# Fitting an antibody Fv to a BrnT family toxin

The target, a bacterial BrnT family toxin: MKIECNPAKDKINQKKHGISLAAAAGMDWSRATIIQDERYDYGEDRYWVVDYIDNGKRLYILACTMQGQIIRAISLRKANKREVKRYGKQD

The starting antibody Fv: VH: QVQLQESGGDLVKPGGSLRLSCAASGFLIEFSFLNWVRQAPGKGLEWLSSILSSGGRVNYADSVKGRFTISRDNAKNSLYLQMNSLRAEDTAVYYCARDNYFTLDYFMLAYWGQGTLVTVSS VL: QSALTQPPSASGSPGQSVTISCTGTSSDIGNLDDVSWYQQHPGKAPKLMIYEDTKRQSGVPDRFSGSKSGNTASLTVSGLQAEDEADYFCSSEPDNNGLVFGGGTKLTVL

Backbone model:
Amino acid sequence: MKIECNPAKDKINQKKHGISLAAAAGMDWSRATIIQDERYDYGEDRYWVVDYIDNGKRLYILACTMQGQIIRAISLRKANKREVKRYGKQD
Amino acid sequence: QVQLQESGGDLVKPGGSLRLSCAASGFLIEFSFLNWVRQAPGKGLEWLSSILSSGGRVNYADSVKGRFTISRDNAKNSLYLQMNSLRAEDTAVYYCARDNYFTLDYFMLAYWGQGTLVTVSS
Amino acid sequence: QSALTQPPSASGSPGQSVTISCTGTSSDIGNLDDVSWYQQHPGKAPKLMIYEDTKRQSGVPDRFSGSKSGNTASLTVSGLQAEDEADYFCSSEPDNNGLVFGGGTKLTVL
Repeated sequence: MKIECNPAKDKINQKKHGISLAAAAGMDWSRATIIQDERYDYGEDRYWVVDYIDNGKRLYILACTMQGQIIRAISLRKANKREVKRYGKQD
Repeated sequence: QVQLQESGGDLVKPGGSLRLSCAASGFLIEFSFLNWVRQAPGKGLEWLSSILSSGGRVNYADSVKGRFTISRDNAKNSLYLQMNSLRAEDTAVYYCARDNYFTLDYFMLAYWGQGTLVTVSS
Repeated sequence: QSALTQPPSASGSPGQSVTISCTGTSSDIGNLDDVSWYQQHPGKAPKLMIYEDTKRQSGVPDRFSGSKSGNTASLTVSGLQAEDEADYFCSSEPDNNGLVFGGGTKLTVL
């Protein structure tokens, strides 16, 4: 999996959420929870990817598209309390 | 179009086992949050279990924990419920259901199968 | 059994309005944040009508509306029609414990 980031979207993400989209490369893609995003008819397949970044203890939500081995990051934010309860590690 | 179809409901004796299946079409279960819900005859709905996408968590209601096992086969696009140590109170119509994914943090079951009847009786 | 309390029955005449309540009980449900409402006709699977307290699912007539005050959510069915005769269930996700359904309300159209 290779992460691609639009520089303009990355600037917006850093301003809005305080983190670079490039940080998504620190997710463990072999164990991440991946859910298809069906909020709209985007004309493309969009996903939420839920995982920790590096060996950190904070859960993140990545919105992205996937085309083969390429992941195009759209937004990256911290998971809220309800998302941590639902998707976070137990034990 | 999203469709869910349960099968495997049958008459079984107390203490017996049964495996229910739910075939999905119109979406990939690999990227889906799927649930089992049951309804005893003339009674209300009871959530039993959920399974998140690949690498995700499984959860169980206390009433079935340790006796029921939720699983899936991504290649067959199918969800399963293995039911062991069955009791008379497990007699119900069993539904599989899918979240609508308008949000990650709220629980709403937008898509349901038609159900399969399990009867546990001597 | 259920942490959500609904009246077991409700009734109204064609064209009238009926409100079905759903009240959280005990600390398990204390605050109803994300109430959904399901309609179920006899022999059929439940159908999602309302989600996130007040939002109508696609294809649901606007005579179905949801509201919430304190620990009580309400489903109002206005302009009652014969096809509205069904069982209605509320649901929520209380802290830490997955999805919970109310006991259901049988709506009779007189």

Residues are numbered sequentially along each chain, and antibody residues are labelled heavy or light. All structures and binding outcomes here are computational predictions, not measurements, and only experiment could confirm them.

The target site has three parts: a strand and loop from I34 to R39, a largely hydrophobic patch around W48, I61 and Y87, and a helix bearing the positively charged R82, K85 and R86. Heavy F31 lies against the strand, heavy L104 rests on the patch, and both chains meet the helix.

## Trial 1

Heavy G55D + heavy R98T + light N96Y is strongly disfavored by the calculation. In the starting design, heavy G55 grazes target R31, heavy R98 forms a salt bridge with target E38, and light N96 rests against target K85. The variant cannot be placed reliably. Threonine cannot supply the salt bridge, a plausible cost, but the three effects are inseparable. The starting design remains the current lead.

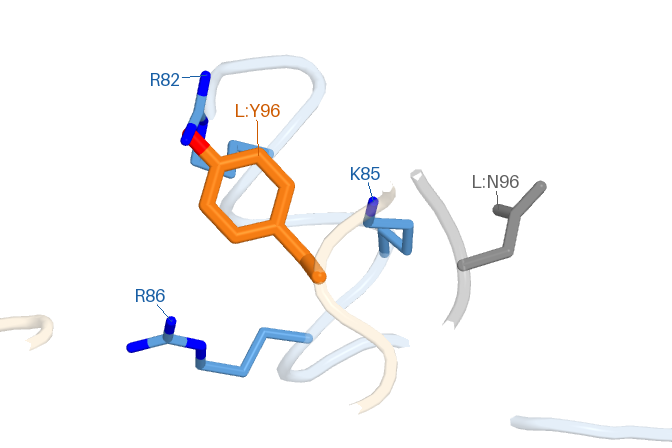
Light N96Y is overlaid on the earlier pose, with the old side chain gray, the new one orange, and target R82, K85 and R86 blue. Throughout, dashed lines are the polar contacts of just the one model drawn; the text counts only contacts that most of the models share.

## Trial 2

Heavy L52A + heavy D105P is predicted to weaken binding. Heavy L52 lies against target Y87, while heavy D105 hydrogen-bonds to target N80 and contacts target R82. No dependable pose emerges for the variant. Alanine may offer too little hydrophobic surface, and proline, lacking the carboxylate, may also distort CDR-H3. Neither change is kept.

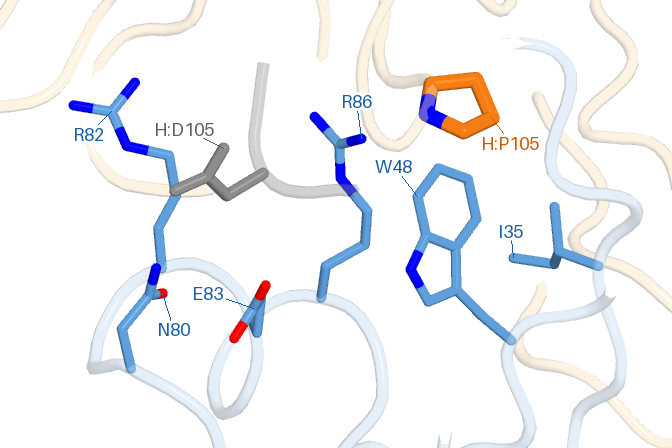
Heavy D105P is overlaid on the earlier pose near target N80, R82, E83 and R86.

## Trial 3

Light G30E + light D33E + light D95K is predicted to improve binding. Light D33 only brushes target R82, whereas glutamate, one methylene longer, forms a salt bridge. Light K95 turns a marginal contact into a hydrogen bond from its backbone to target K85, and light P94 gains one too, although light N96 loses its packing there. Heavy Y106 adds a backbone bond to target R86. Light position 30 makes no lasting contact before or after.

A better grip on the helix probably explains the gain, though no change is isolated. All three enter the current lead.

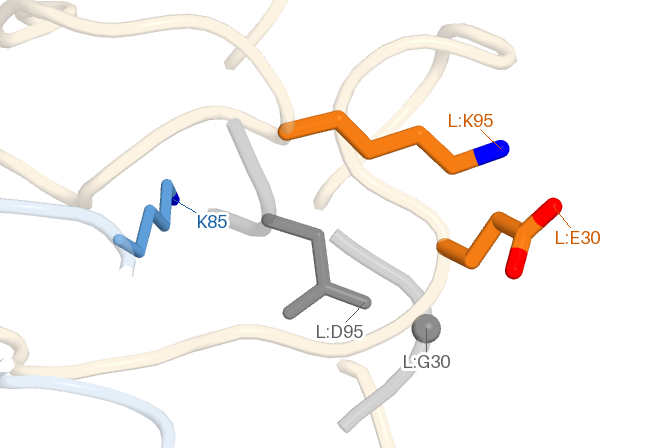
Light D95K and light G30E are shown with target K85.

## Trial 4

Heavy Y101N + heavy D105T leaves predicted binding about the same. At heavy 101, asparagine gives up tyrosine's packing against target I35 but hydrogen-bonds to the backbone of target Q36 and E38. At heavy 105, threonine loses aspartate's hydrogen bonds to target N80 and R82 and hardly meets the helix. A gain and a loss may be cancelling. The current lead stands.

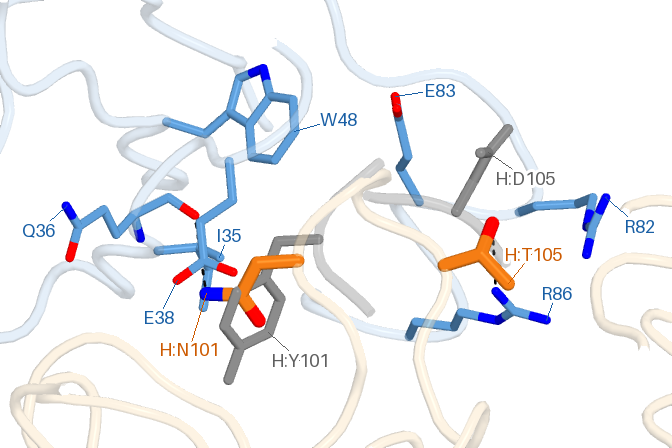
Heavy Y101N and heavy D105T are shown with target I35, Q36, E38 and R82.

## Trial 5

Heavy R57Y + heavy R98Q is predicted to impair binding severely, and is dropped. Heavy R57 hydrogen-bonds to the backbone of target G88 and lies along target Q90, while heavy R98 pairs with target E38. The variant's placement is too uncertain to read contacts. As in trial 1, a large setback accompanies removal of heavy R98, which suggests, without proving, that its charge matters.

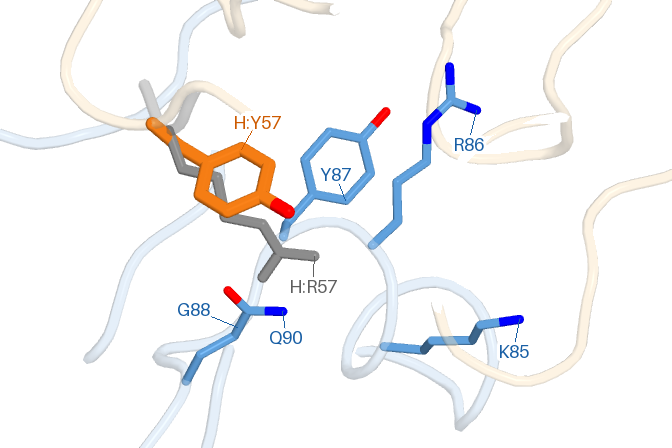
Heavy R57Y is overlaid on the earlier pose near target Y87, G88 and Q90.

## Trial 6

Heavy G55L has essentially no predicted effect. Glycine skims target R31 and A32, while leucine packs against target T33. Heavy S54 gains a hydrogen bond to the backbone of target I34, but heavy F33, L104 and Y106 lose interactions with target R86. The added bulk seems to trade helix contacts for strand contacts, and glycine stays.

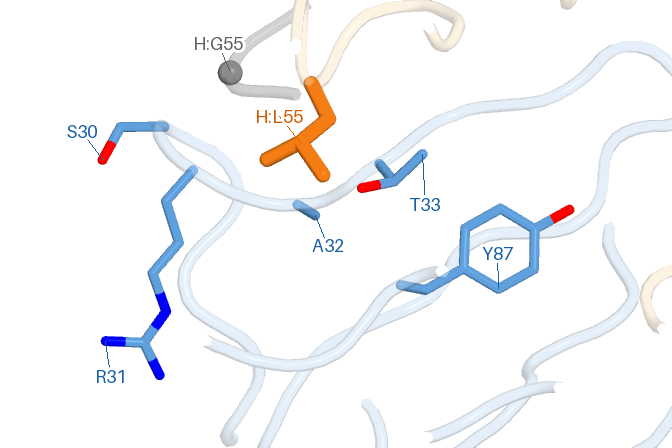
Heavy G55L is shown with target R31, A32 and T33.

## Trial 7

For heavy L104A + heavy Y106W + heavy F107I, the predicted effect is negative. Heavy L104 nestles among target I35, W48, I61, E83 and Y87, whereas alanine merely grazes target R77 and R82. Packing at heavy 106 moves from target R82 to R86, heavy 107 loses its hold on target R86, and heavy D105 loses its hydrogen bonds. Vacating the hydrophobic patch is a likely cause, though the other changes may contribute. None is carried forward.

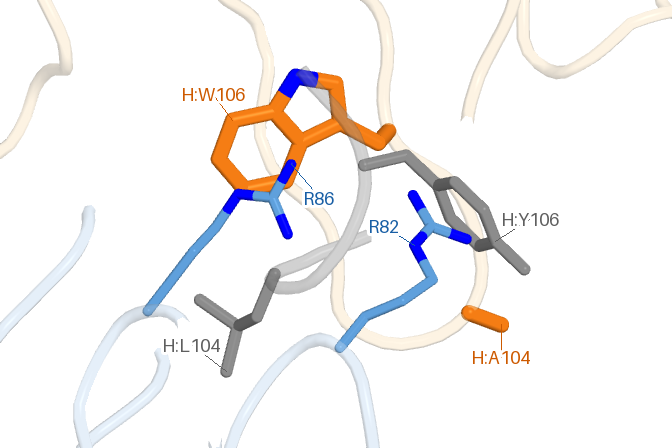
Heavy L104A and heavy Y106W are shown with target R82 and R86, with the old binder overlaid on the new pose.

## Trial 8

Heavy S53R + heavy D99E is neither favored nor disfavored by the calculation. Arginine gives up serine's hydrogen bond to the backbone of target I34 and only brushes target S30. Either acid at heavy 99 forms a salt bridge with target R86. A new backbone bond from heavy Y101 to target E38 may offset the lost one. The current lead is unchanged.

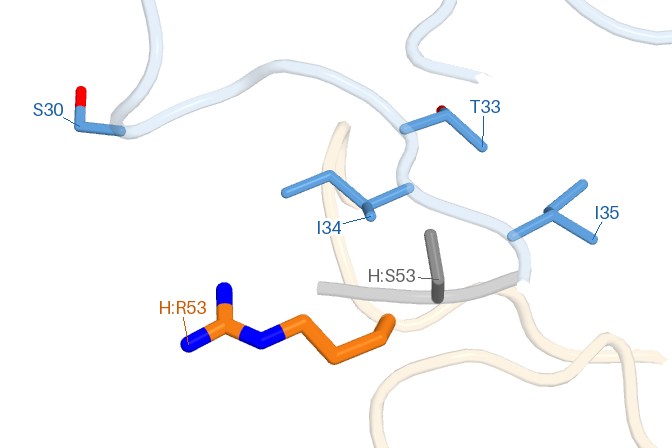
Heavy S53R is shown with target S30, T33, I34 and I35.

## Trial 9

Heavy F31I + heavy D99Y is predicted to weaken binding. Heavy F31 covers target I34, I35 and Y47 and pairs backbone to backbone with target Q36. Isoleucine may cover this surface less well than a flat ring, and tyrosine cannot replace the salt bridge from heavy D99 to target R86. Without a trustworthy pose for the variant, both explanations are tentative. The pair is set aside.

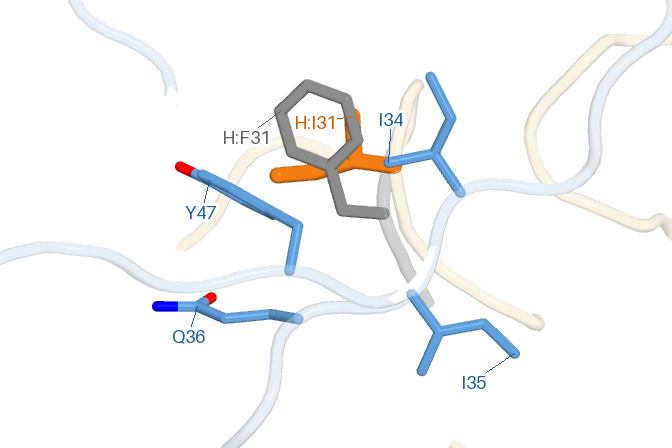
Heavy F31I is shown with target I34, I35, Q36 and Y47.

## Trial 10

Heavy F102K + heavy Y106T is predicted to strengthen binding. Heavy F102 lies against target E38 and R39. Lysine keeps the latter contact and hydrogen-bonds to the backbone of target E38, so a flexible, charged side chain may suit this polar loop better. At heavy 106, threonine sheds tyrosine's packing against target R82 but retains the backbone bond to target R86, suggesting that the ring is dispensable. Both changes join the current lead.

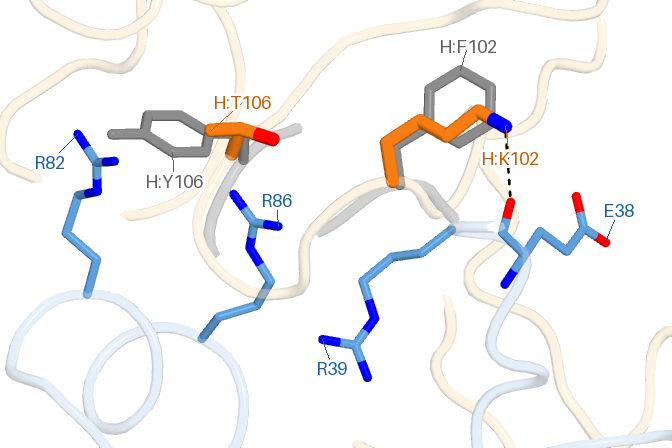
Heavy F102K and heavy Y106T are shown with target E38, R39, R82 and R86.

## Trial 11

The calculation disfavors heavy R57S + heavy D105S + light P94V. At heavy 57, serine loses arginine's hydrogen bonds to the backbone of target K85, R86 and G88. At heavy 105, serine still touches target R82 but lacks aspartate's salt bridge to it and hydrogen bond to target N80. Light V94 loses proline's backbone bond to target K85, and the light E33 salt bridge also disappears. The polar network around the helix seems to unravel, and the current lead stands.

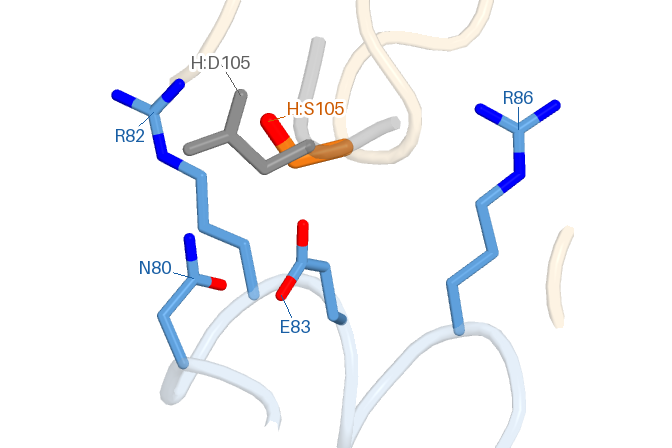
Heavy D105S is shown with target N80, R82, E83 and R86.

## Trial 12

Heavy F107V is predicted to impair binding. Phenylalanine packs against target R86, which valine scarcely reaches. Heavy Y101, heavy T106 and light P94 lose backbone bonds to the target, while heavy D105 and light N96 gain hydrogen bonds. Aromatic rings pair well with arginine, but these scattered effects suggest that this ring also supports the loop's shape. Phenylalanine stays.

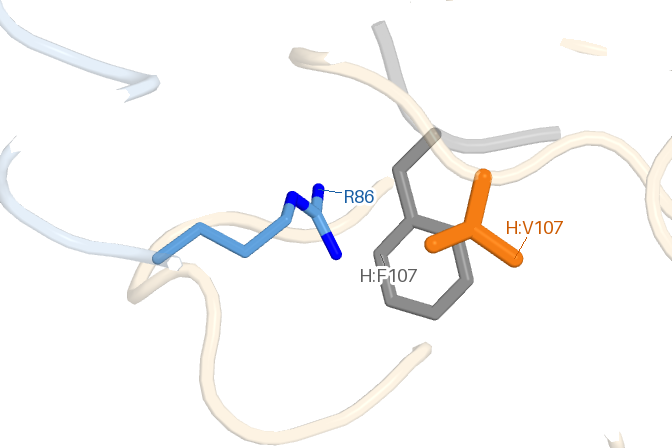
Heavy F107V is shown with target R86.

## Trial 13

Heavy Y101N is favored by the calculation and enters the current lead. Asparagine exchanges tyrosine's contact with target I35 for a hydrogen bond to the backbone of target Q36, while keeping the backbone pairing with target E38. Heavy F31 gains packing against target Q36, although heavy K102 loses its hydrogen bond and heavy F107 its packing.

A short amide appears to suit this exposed backbone. The result also hints that heavy D105T masks the benefit in trial 4, though the two trials start from different leads.

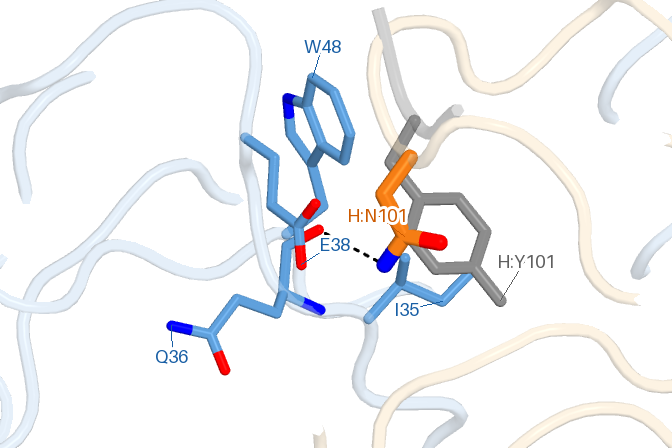
Heavy Y101N is shown with target I35, Q36, E38 and W48.

## Trial 14

Heavy F33E + heavy S53T + heavy D105T has a negative predicted effect. At heavy 33, packing against target R86 becomes a salt bridge, joined by a hydrogen bond to target Y87. Heavy T53 keeps serine's hydrogen bond and adds packing against target I34 and I35. However, heavy T105 loses aspartate's polar bonds to target N80 and R82, and heavy L104 loses its backbone bonds to target R86 and Y87. These losses apparently outweigh the gains, and nothing is kept.

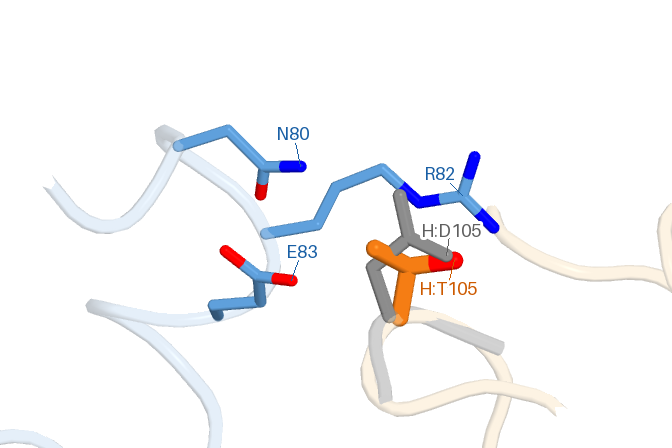
Heavy D105T is shown with target N80, R82 and E83.

## Trial 15

With heavy T103S, predicted binding is roughly unchanged. Both residues only skim target W48, so the methyl group probably matters little. Elsewhere, target R86 gains a salt bridge with light E93 and loses packing from heavy F33. The current lead retains threonine.

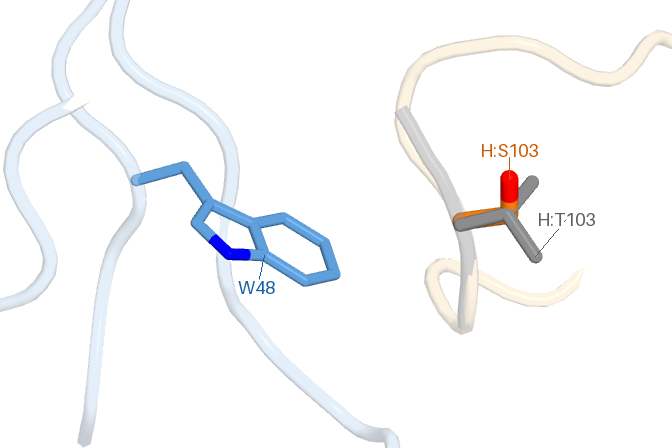
Heavy T103S is shown with target W48.

## Trial 16

Heavy G56R + heavy D99F + heavy F107W is predicted to weaken binding. Both new aromatic residues pack against target R86, which their predecessors hardly touch in the current lead. Heavy R56, replacing a glycine with no stable contact, brings a positive charge against target R31, and heavy D105 loses packing with target E83. Repulsion, or the loss of an acid near target R86, may outweigh the added packing. The changes are not adopted.

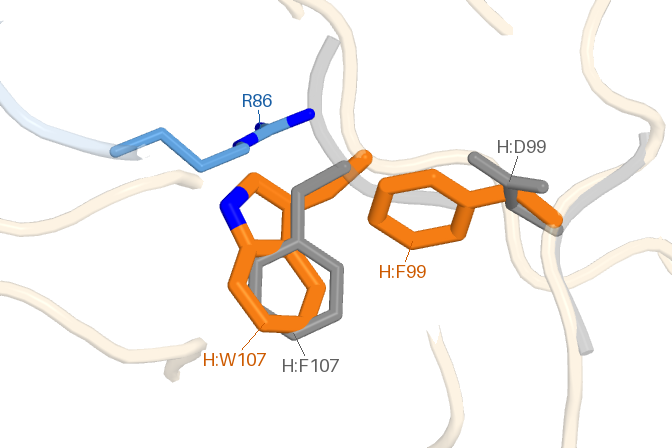
Heavy F107W and heavy D99F are shown with target R86.

## What this target wants from a binder

The best design comes from trial 13 and carries heavy Y101N + heavy F102K + heavy Y106T + light G30E + light D33E + light D95K. The calculation strongly favors it over the start, with moderate confidence in its interface.

Its sequence is: VH: QVQLQESGGDLVKPGGSLRLSCAASGFLIEFSFLNWVRQAPGKGLEWLSSILSSGGRVNYADSVKGRFTISRDNAKNSLYLQMNSLRAEDTAVYYCARDNNKTLDTFMLAYWGQGTLVTVSS VL: QSALTQPPSASGSPGQSVTISCTGTSSDIENLEDVSWYQQHPGKAPKLMIYEDTKRQSGVPDRFSGSKSGNTASLTVSGLQAEDEADYFCSSEPKNNGLVFGGGTKLTVL

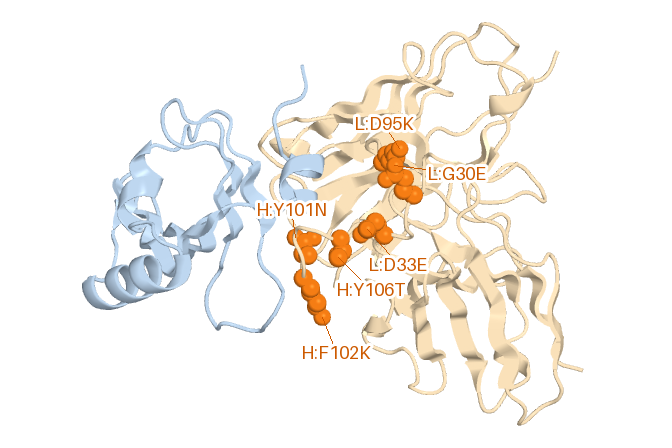
The final complex has the target in pale blue, the binder in pale orange, and side chains that differ from the start as orange spheres.

Along the target's strand and loop, the predictions favor hydrogen bonds to exposed backbone, most clearly from asparagine at heavy 101. The favored design also has an aromatic ring at heavy 31, lysine at heavy 102, and arginine at heavy 98 opposite target E38. Leucine at heavy 104 covers the hydrophobic patch.

Around the helix, the predictions favor acids that reach target R82, namely heavy D105 and light E33, and a long hydrogen-bond donor at heavy 57. Heavy 106 and light 94 and 95 contribute through their backbones, and phenylalanine is preferred to valine at heavy 107.

The calculations argue against shrinking heavy L104, neutralizing heavy R57, R98 or D105, and placing positive charge beside target R31. These cautions come from combined changes, so they are less certain than the preferences isolated at heavy 101 and 107.